The binder covered a patch of strands and loops on a DUF3786 domain-containing protein from Chloroflexota. Aromatic and aliphatic side chains lay in the middle, with an acidic loop on one side and a short, polar helix on the other.

Target sequence: MGGGCARDSGGGWPLTPPQVYPMMKERRSPSHGSREQGFDLSYQLARKQLARITDLEEQCRKSGARYMGPDKIIIDYLNRPYHITLPDVELSLEDSPGSVAIEVPLTGKILILHYFNQAPGTPATGRLITFKQIPGGVSYYPAFFQRVIAPLVNRFGKNPDLLMKAAAPFGGYKAPYGDISVTIDAFPRVPVTLVLWKGDEEVAPAGNVLFDANISDYLPTEDVTALCGNIVWKMVKDIPSA

Starting minibinder, 72 residues: MEEFLNYISSIKSPSLRKRLADLLLFTRNNPEEFIEAFRDELKVSKSARRALRGAFGNFEDFADAVREDYRR

Computed backbone of the complex, before any changes:
Amino acid sequence: MGGGCARDSGGGWPLTPPQVYPMMKERRSPSHGSREQGFDLSYQLARKQLARITDLEEQCRKSGARYMGPDKIIIDYLNRPYHITLPDVELSLEDSPGSVAIEVPLTGKILILHYFNQAPGTPATGRLITFKQIPGGVSYYPAFFQRVIAPLVNRFGKNPDLLMKAAAPFGGYKAPYGDISVTIDAFPRVPVTLVLWKGDEEVAPAGNVLFDANISDYLPTEDVTALCGNIVWKMVKDIPSA
Amino acid sequence: MEEFLNYISSIKSPSLRKRLADLLLFTRNNPEEFIEAFRDELKVSKSARRALRGAFGNFEDFADAVREDYRR
Repeated sequence: MGGGCARDSGGGWPLTPPQVYPMMKERRSPSHGSREQGFDLSYQLARKQLARITDLEEQCRKSGARYMGPDKIIIDYLNRPYHITLPDVELSLEDSPGSVAIEVPLTGKILILHYFNQAPGTPATGRLITFKQIPGGVSYYPAFFQRVIAPLVNRFGKNPDLLMKAAAPFGGYKAPYGDISVTIDAFPRVPVTLVLWKGDEEVAPAGNVLFDANISDYLPTEDVTALCGNIVWKMVKDIPSA
Repeated sequence: MEEFLNYISSIKSPSLRKRLADLLLFTRNNPEEFIEAFRDELKVSKSARRALRGAFGNFEDFADAVREDYRR
């Protein structure tokens, strides 16, 4: 199995890896409406769920969001302050005073609302676990490997010092694992730790992603994969080629 | 278990030593994950195979020792 940094079975895929967003842009045909309709439905259901919350101040405490009043919540996602405007539940991103609101991608809106609505306030355990230890993680792991671990290792495995630079836009901070590791507080109560081992003459570079053991309280396993995929994709796209 | 740390320290690859030591921390709820990752590394690391034979004799005895340790 030549060329890959990760040690998974390698044969049988002649195509380039799919983009994070390929299923929404594969075709311009009207027949693609069911996929976009599925994301739209997920988003609308999440908005309705938020609108039913009777004690928004408590939900802000549980999620680590900031209650700004009856018409606005601010929640940090990937080190940026997303605004939830009420009662309509509209998400926007305002990075500086006086700037126009930036449209938030639909997949990000869904993740933010899923996190906010579900957050139970469970304290951090301080114990880190792998994706395989999350419910369904073993069976979902091939997708997680292809979308998250393989790209992470392919881009940064031989140059792990670049990981810190790539994590800086997300407010990443050093963790004590591997040859290098970085923690990103993707949501206020969801730390994600990326780990790289650079390899040597005997073994190839490797990587892993760690979560607090309470992660399933905050995000279902599918959302964990989507979140980590978005992080790694942005890191790979935003860092210059060496 | 000190036996696993002694075994890991005898592997010549520094990157593999670090990775296995880290995995002992990350997989305390799932011994099969550690065992599987270690089996994969034995396919490519002669020093890991030699160290396993010296410390545990065979892979099955190693795996049983991991499972016992993780139950504590």

All structures and outcomes here were computed, and none was measured. Each mutant was built on and compared with the reference, the best design up to that point.

## Mutant 1: position 29

If tested, p.Asn29Asp would be expected to bind about as well as the reference. This binder loop residue had only grazed the target's Arg127 and Gln133, and the aspartate formed a salt bridge with Arg127. An exposed ion pair may barely repay the cost of shedding water.

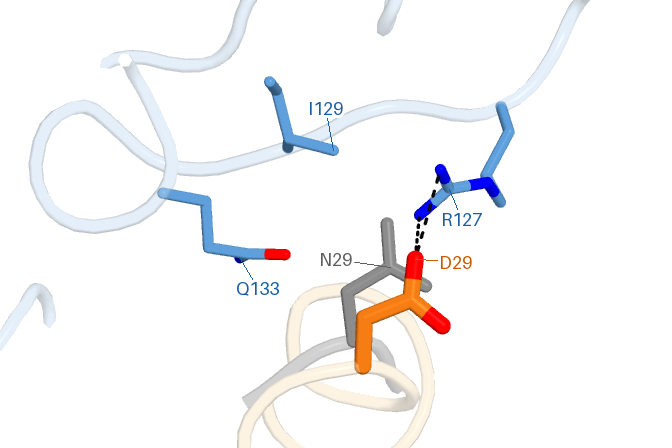
p.Asn29Asp with target Arg127, Ile129 and Gln133; in the close-ups, the old side chain is gray, the new one orange and the target's residues blue. Dashes in these pictures mark polar contacts in a single prediction; some don't hold up in repeat predictions, and the text doesn't count them.

## Mutant 2: positions 26 and 36

The pair p.Phe26Trp and p.Glu36Asp was predicted to be strongly destabilizing for binding. In the binder's second helix, tryptophan still lay against target Tyr177, Trp197 and Leu210, but lost Phe26's backbone hydrogen bond to Gln133. In the third helix, the shorter Asp36 gave up a salt bridge to target Lys132. Either change could have been responsible.

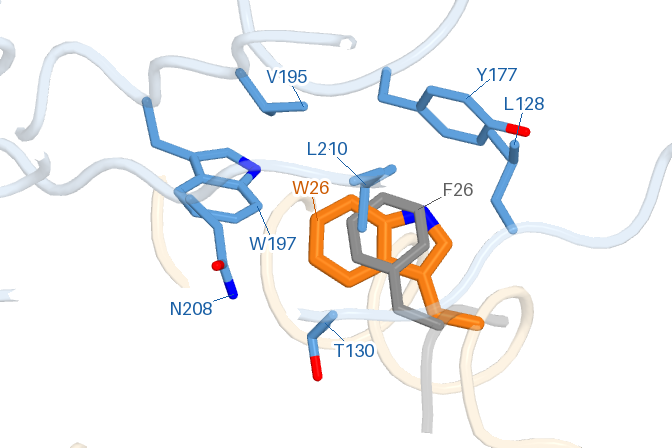
p.Phe26Trp among target residues including Tyr177, Trp197 and Leu210.

## Mutant 3: position 33

For p.Glu33Gln, the computed effect on binding was unfavorable. Glu33, in the binder's third helix, had hydrogen-bonded to target Thr130 and rested against Thr130 and Lys132, whereas glutamine touched only Gln133. A carboxylate probably suited this spot as a stronger acceptor beside a lysine.

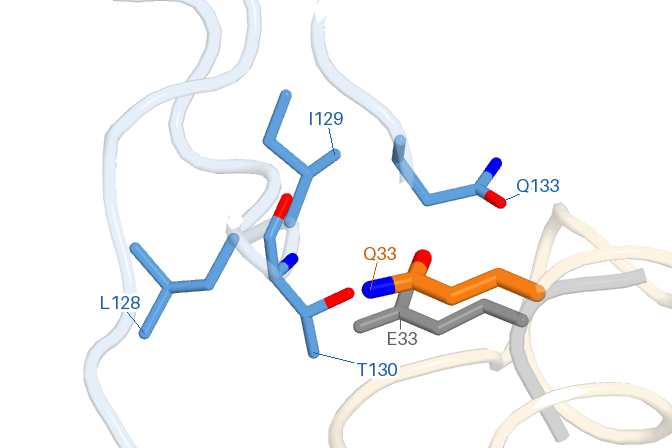
p.Glu33Gln near target Thr130 and Gln133, with the old binder laid onto the new pose.

## Mutant 4: position 16

With p.Leu16Asp, the prediction was far worse. Leu16, early in the second helix, had sat against target Val203, and the mutant could not be placed on the target with any confidence. A charge presumably fitted poorly against valine, especially in so acidic a loop.

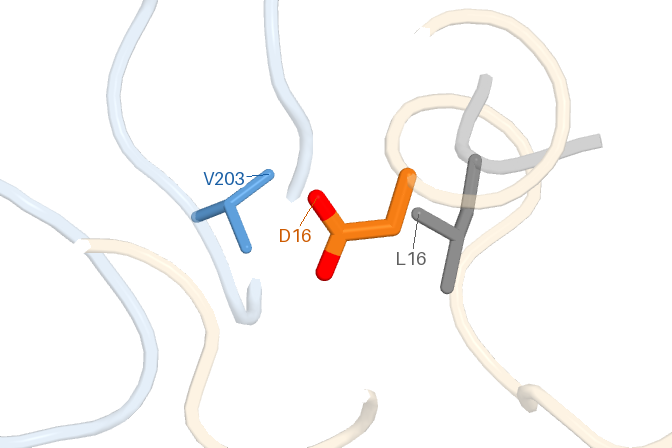
p.Leu16Asp with target Val203.

## Mutant 5: positions 19 and 47

Frankly, p.Arg19Phe with p.Ser47Arg looked like a big step backward in the model. Phe19 kept contact with target Trp197 and removed a like-charge pairing with target Arg7, but lost Ala206. In the fourth helix, Arg47 traded serine's hydrogen bonds to target Glu202 for a salt bridge, and binder Ser45 lost its bond to Glu202 too. Better charge matching may not have compensated for disturbing those bonds.

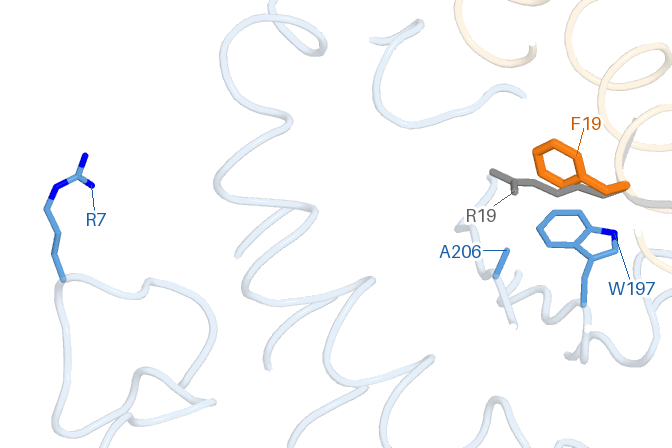
p.Arg19Phe with target Arg7, Trp197 and Ala206.

## Mutant 6: position 26

In a test, p.Phe26Tyr would be expected to fall behind the reference. Tyrosine kept target Trp197 and Leu210, touched Thr130 and hydrogen-bonded to Asn208, but lost Tyr177 and the backbone bond to Gln133. Accommodating the hydroxyl may have pulled the ring from its preferred seat.

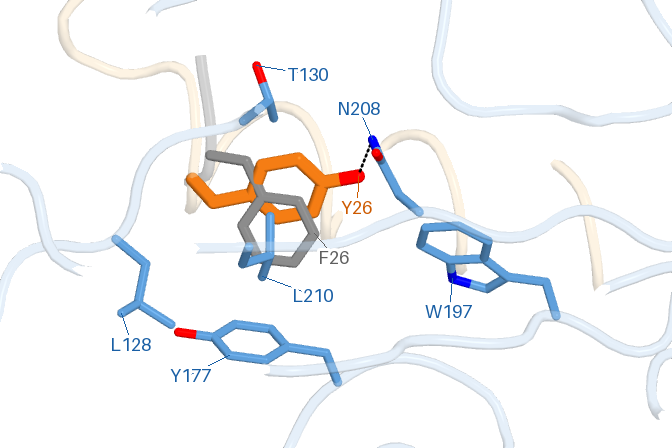
p.Phe26Tyr with target Thr130, Tyr177, Trp197, Asn208 and Leu210.

## Mutant 7: position 30

The mutation p.Asn30Asp was predicted to be neutral for binding. Both side chains leaned on target Gln133 from a binder loop, so shape seemed to matter more here than charge.

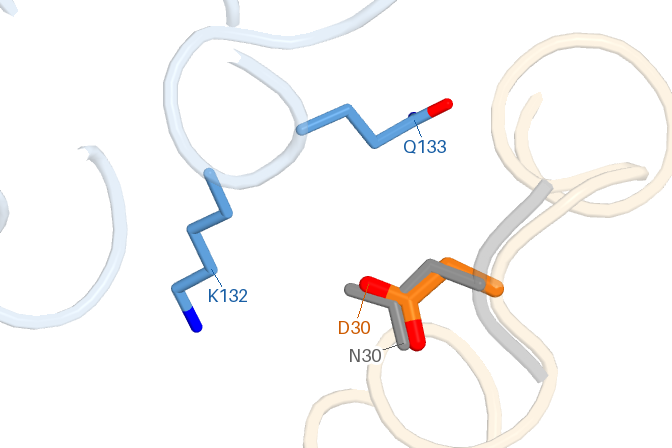
p.Asn30Asp with target Lys132 and Gln133.

## Mutant 8: position 15

When p.Ser15Ala was modelled, its effect on binding was unfavorable. Alanine, at the start of the second helix, kept the backbone bond to target Asp200 but could not replace serine's hydrogen bond to the Gly199 backbone. Binder Arg19 gained bonds to the Lys198 and Ala204 backbones, apparently not enough to offset the missing hydroxyl.

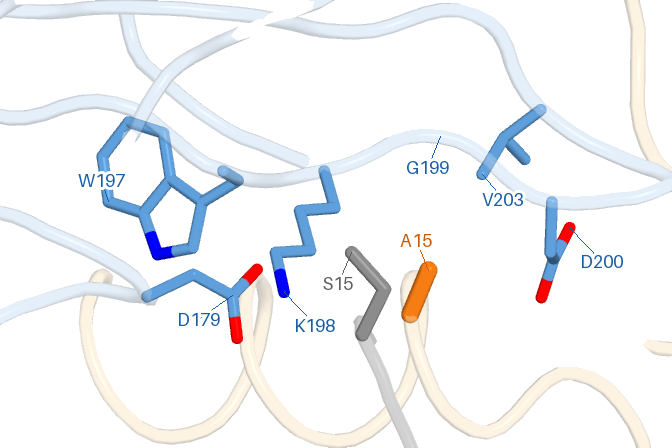
p.Ser15Ala with target residues including Lys198, Gly199 and Asp200.

## Mutant 9: position 44

For p.Val44Ile, the computed call was much worse. Val44, in the third helix, had just brushed target Glu202 and Val203, and isoleucine made no lasting contact. The contacts did not explain so large a loss.

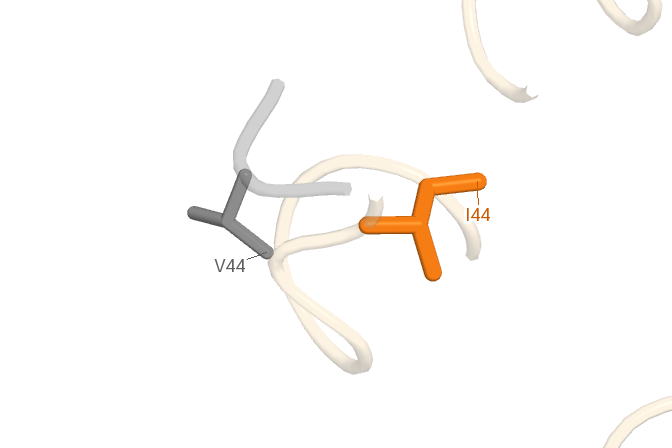
p.Val44Ile, with the old binder laid onto the new pose and no target residue close enough to draw.

## Mutant 10: positions 12 and 16

The mutant combining p.Lys12His and p.Leu16Ala looked like a step backward in the prediction. Histidine lost the loop lysine's faint contact with target Glu202, Ala16 scarcely reached Asp200 and Val203, and the binder shifted on the target. Losing leucine's bulk was a plausible cause, though it was not isolated.

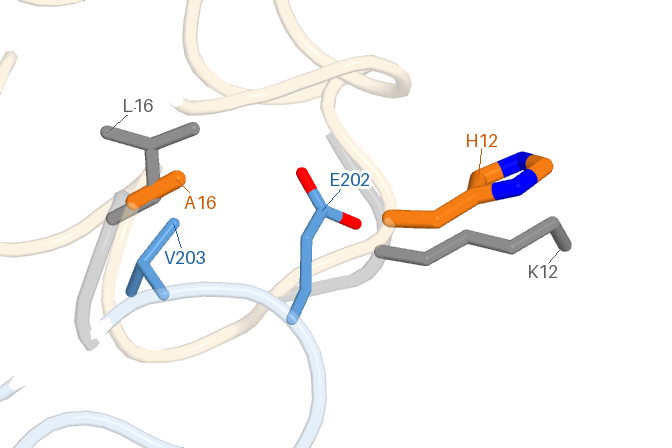
p.Leu16Ala and p.Lys12His with target Glu202 and Val203.

## Mutant 11: positions 23 and 47

If tested, p.Leu23Gly with p.Ser47Asp would be expected to trail the reference badly. Gly23 lost leucine's marginal contact with target Asn208, and Asp47 lost serine's hydrogen bonds to Glu202. Glycine could have loosened the second helix, and aspartate could have been repelled by Glu202.

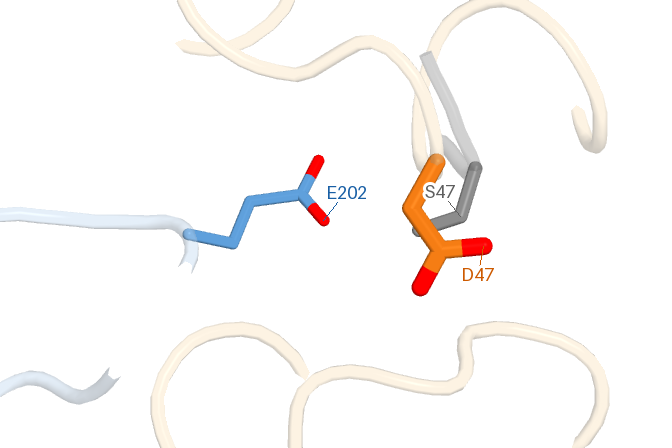
p.Ser47Asp with target Glu202.

## Mutant 12: position 41

The mutation p.Glu41Leu was predicted to stabilize binding, and this mutant became the reference. It exchanged a salt bridge from the third helix to target Arg7 for a glancing contact with Val203. Elsewhere, binder Ser15 gained a hydrogen bond to Asp179 while losing its backbone bond to Asp200, and binder Lys18 engaged Tyr177 and the Pro176 backbone. The benefit may have come from the second helix settling differently, since the leucine itself touched so little.

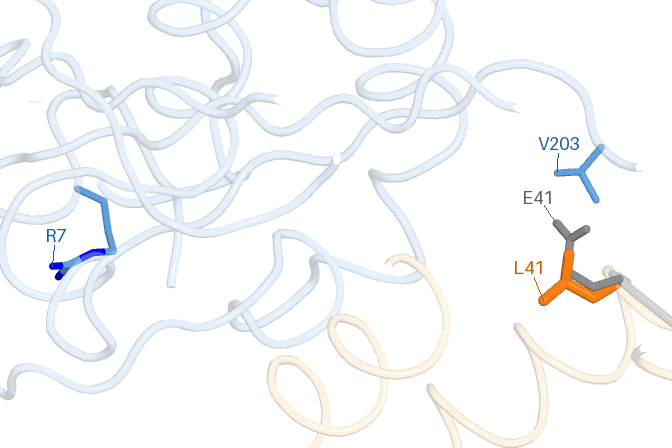
p.Glu41Leu with target Arg7 and Val203.

## Mutant 13: positions 13 and 40

Evaluated together, p.Ser13Leu and p.Asp40Glu had a favorable computed effect, and both were carried forward in a new reference. Leu13 gave up serine's hydrogen bond to target Asp200 and lay along Asp200, Glu201 and Glu202, presumably against their nonpolar carbons. Binder Leu16 gained a backbone bond to Asp200 and Phe26 reached Val195, although Glu36 lost its bridge to Lys132. Position 40 made no stable contact either way, which pointed toward Leu13 without proving it.

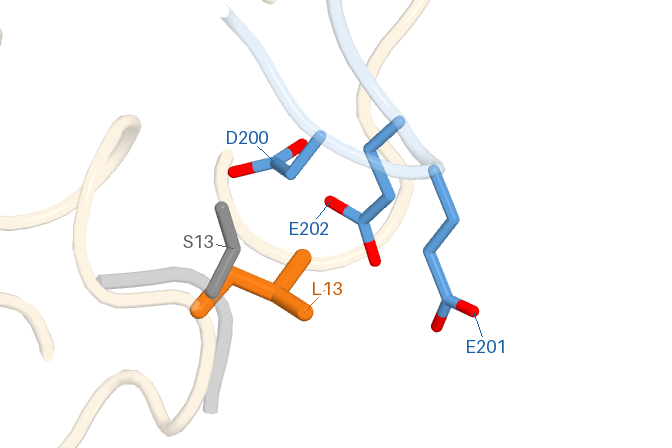
p.Ser13Leu with target Asp200, Glu201 and Glu202.

## Mutant 14: positions 19 and 46

For p.Arg19Tyr with p.Lys46Pro, the model showed no real difference, and neither was kept. Tyrosine rested on target Trp197 as arginine had, and Pro46, at the start of the fourth helix, made fuller contact with Glu202 than lysine. This tolerance of a ring at 19 hinted that Arg47 had been the trouble in mutant 5, although the backgrounds differed.

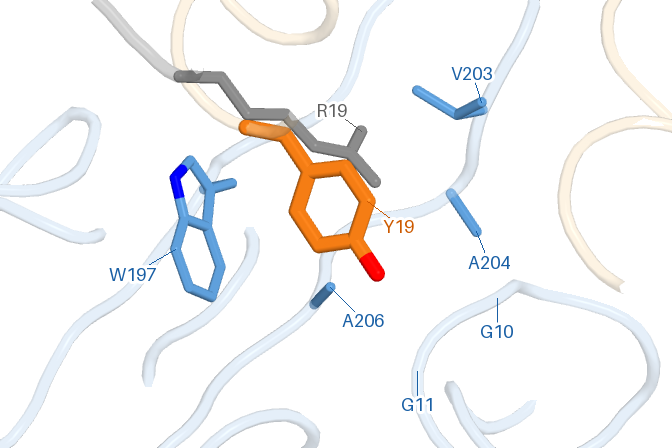
p.Arg19Tyr with target residues including Trp197, Val203 and Ala206.

## Mutant 15: positions 15 and 26

Candidly, p.Ser15Ala with p.Phe26Met looked like a major setback in the prediction. Ala15 lost serine's hydrogen bonds to target Asp179 and the backbones of Lys198 and Gly199, and binder Leu13 and Leu16 lost contacts with the acidic loop. Met26 kept Trp197 and Leu210 but exchanged Tyr177 and Val195 for Thr130 and Asn208. Both sites probably suffered, though their shares could not be separated.

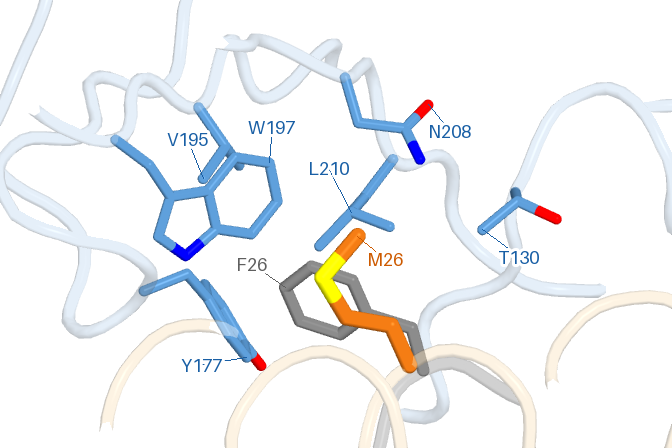
p.Phe26Met with target residues including Tyr177, Val195, Trp197 and Leu210.

## Mutant 16: positions 13 and 15

Put to the test, p.Leu13Ser with p.Ser15Ala would be expected to finish far behind the reference. Ser13 recovered its hydrogen bond to target Asp200 but lacked leucine's broad contact, and Ala15 again lost the hydroxyl's bonds. Binder Lys18 also let go of Pro176 and Tyr177. Every mutant carrying Ala15 had fared poorly, consistent with the serine anchoring this end of the helix.

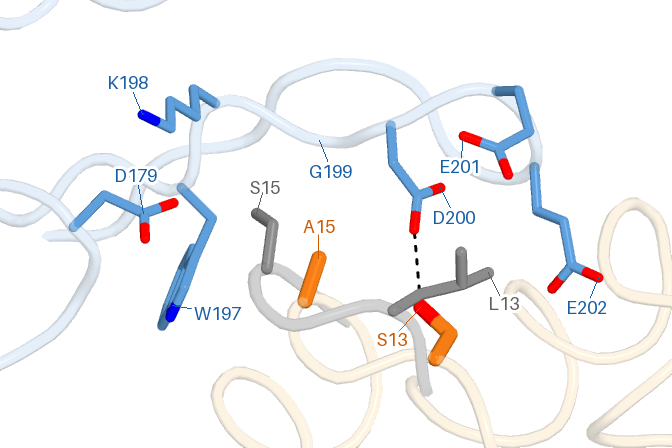
p.Ser15Ala and p.Leu13Ser with target Asp179 and the loop from Lys198 to Glu202.

## Mutant 17: position 18

The mutation p.Lys18Arg was predicted to be neutral for binding and was not retained. Arginine, in the second helix, stayed against target Gly178 but lost lysine's contact with Tyr177 and its bond to the Pro176 backbone, suggesting that these were dispensable.

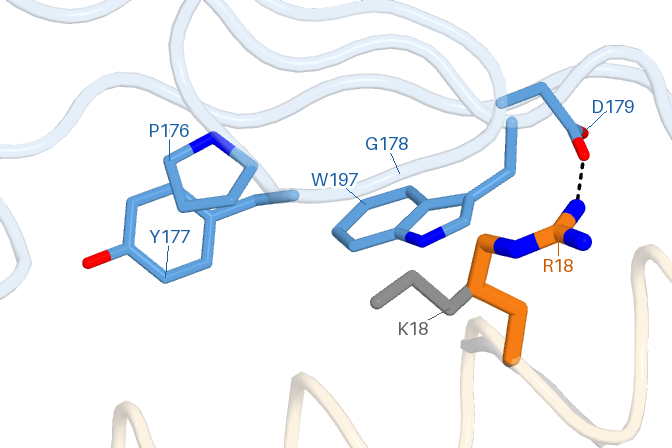
p.Lys18Arg with target residues including Pro176, Tyr177 and Gly178.

## The final design and what the target wants

The best design was mutant 13, carrying p.Ser13Leu, p.Asp40Glu and p.Glu41Leu. It was predicted to bind far better than the starting design, through a confidently modelled interface.

Final sequence: MEEFLNYISSIKLPSLRKRLADLLLFTRNNPEEFIEAFRELLKVSKSARRALRGAFGNFEDFADAVREDYRR

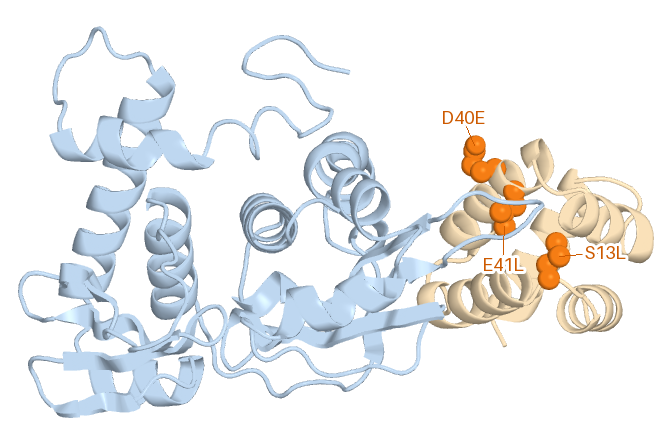
The final complex, with the target pale blue, the binder pale orange and the side chains that differ from the start as orange spheres.

At the center, the predictions favored phenylalanine at binder position 26, against target Tyr177, Val195, Trp197 and Leu210. Every mutant that replaced it fared worse, although only tyrosine was tried alone. Binder Asp22, never varied, hydrogen-bonded to Trp197 and the Gly178 backbone. Toward the target's helix, glutamate was preferred to glutamine at binder position 33, beside Thr130 and Lys132.

Along the target's acidic loop, the predictions favored leucines at binder positions 13 and 16 for packing, and serines at 15 and 47 for hydrogen bonds. The evidence for 13 and 47 came only from paired mutations. Nearby, leucine was preferred to glutamate at 41. Binder positions 18, 19, 29, 30 and 46 appeared to tolerate some change.

The predictions argued against an acid at 16, alanine at 15, isoleucine at 44 and, less directly, a charge at 47 or glycine at 23. Salt bridges were a poor guide, since adding one brought no computed gain and both improving mutants gave one up.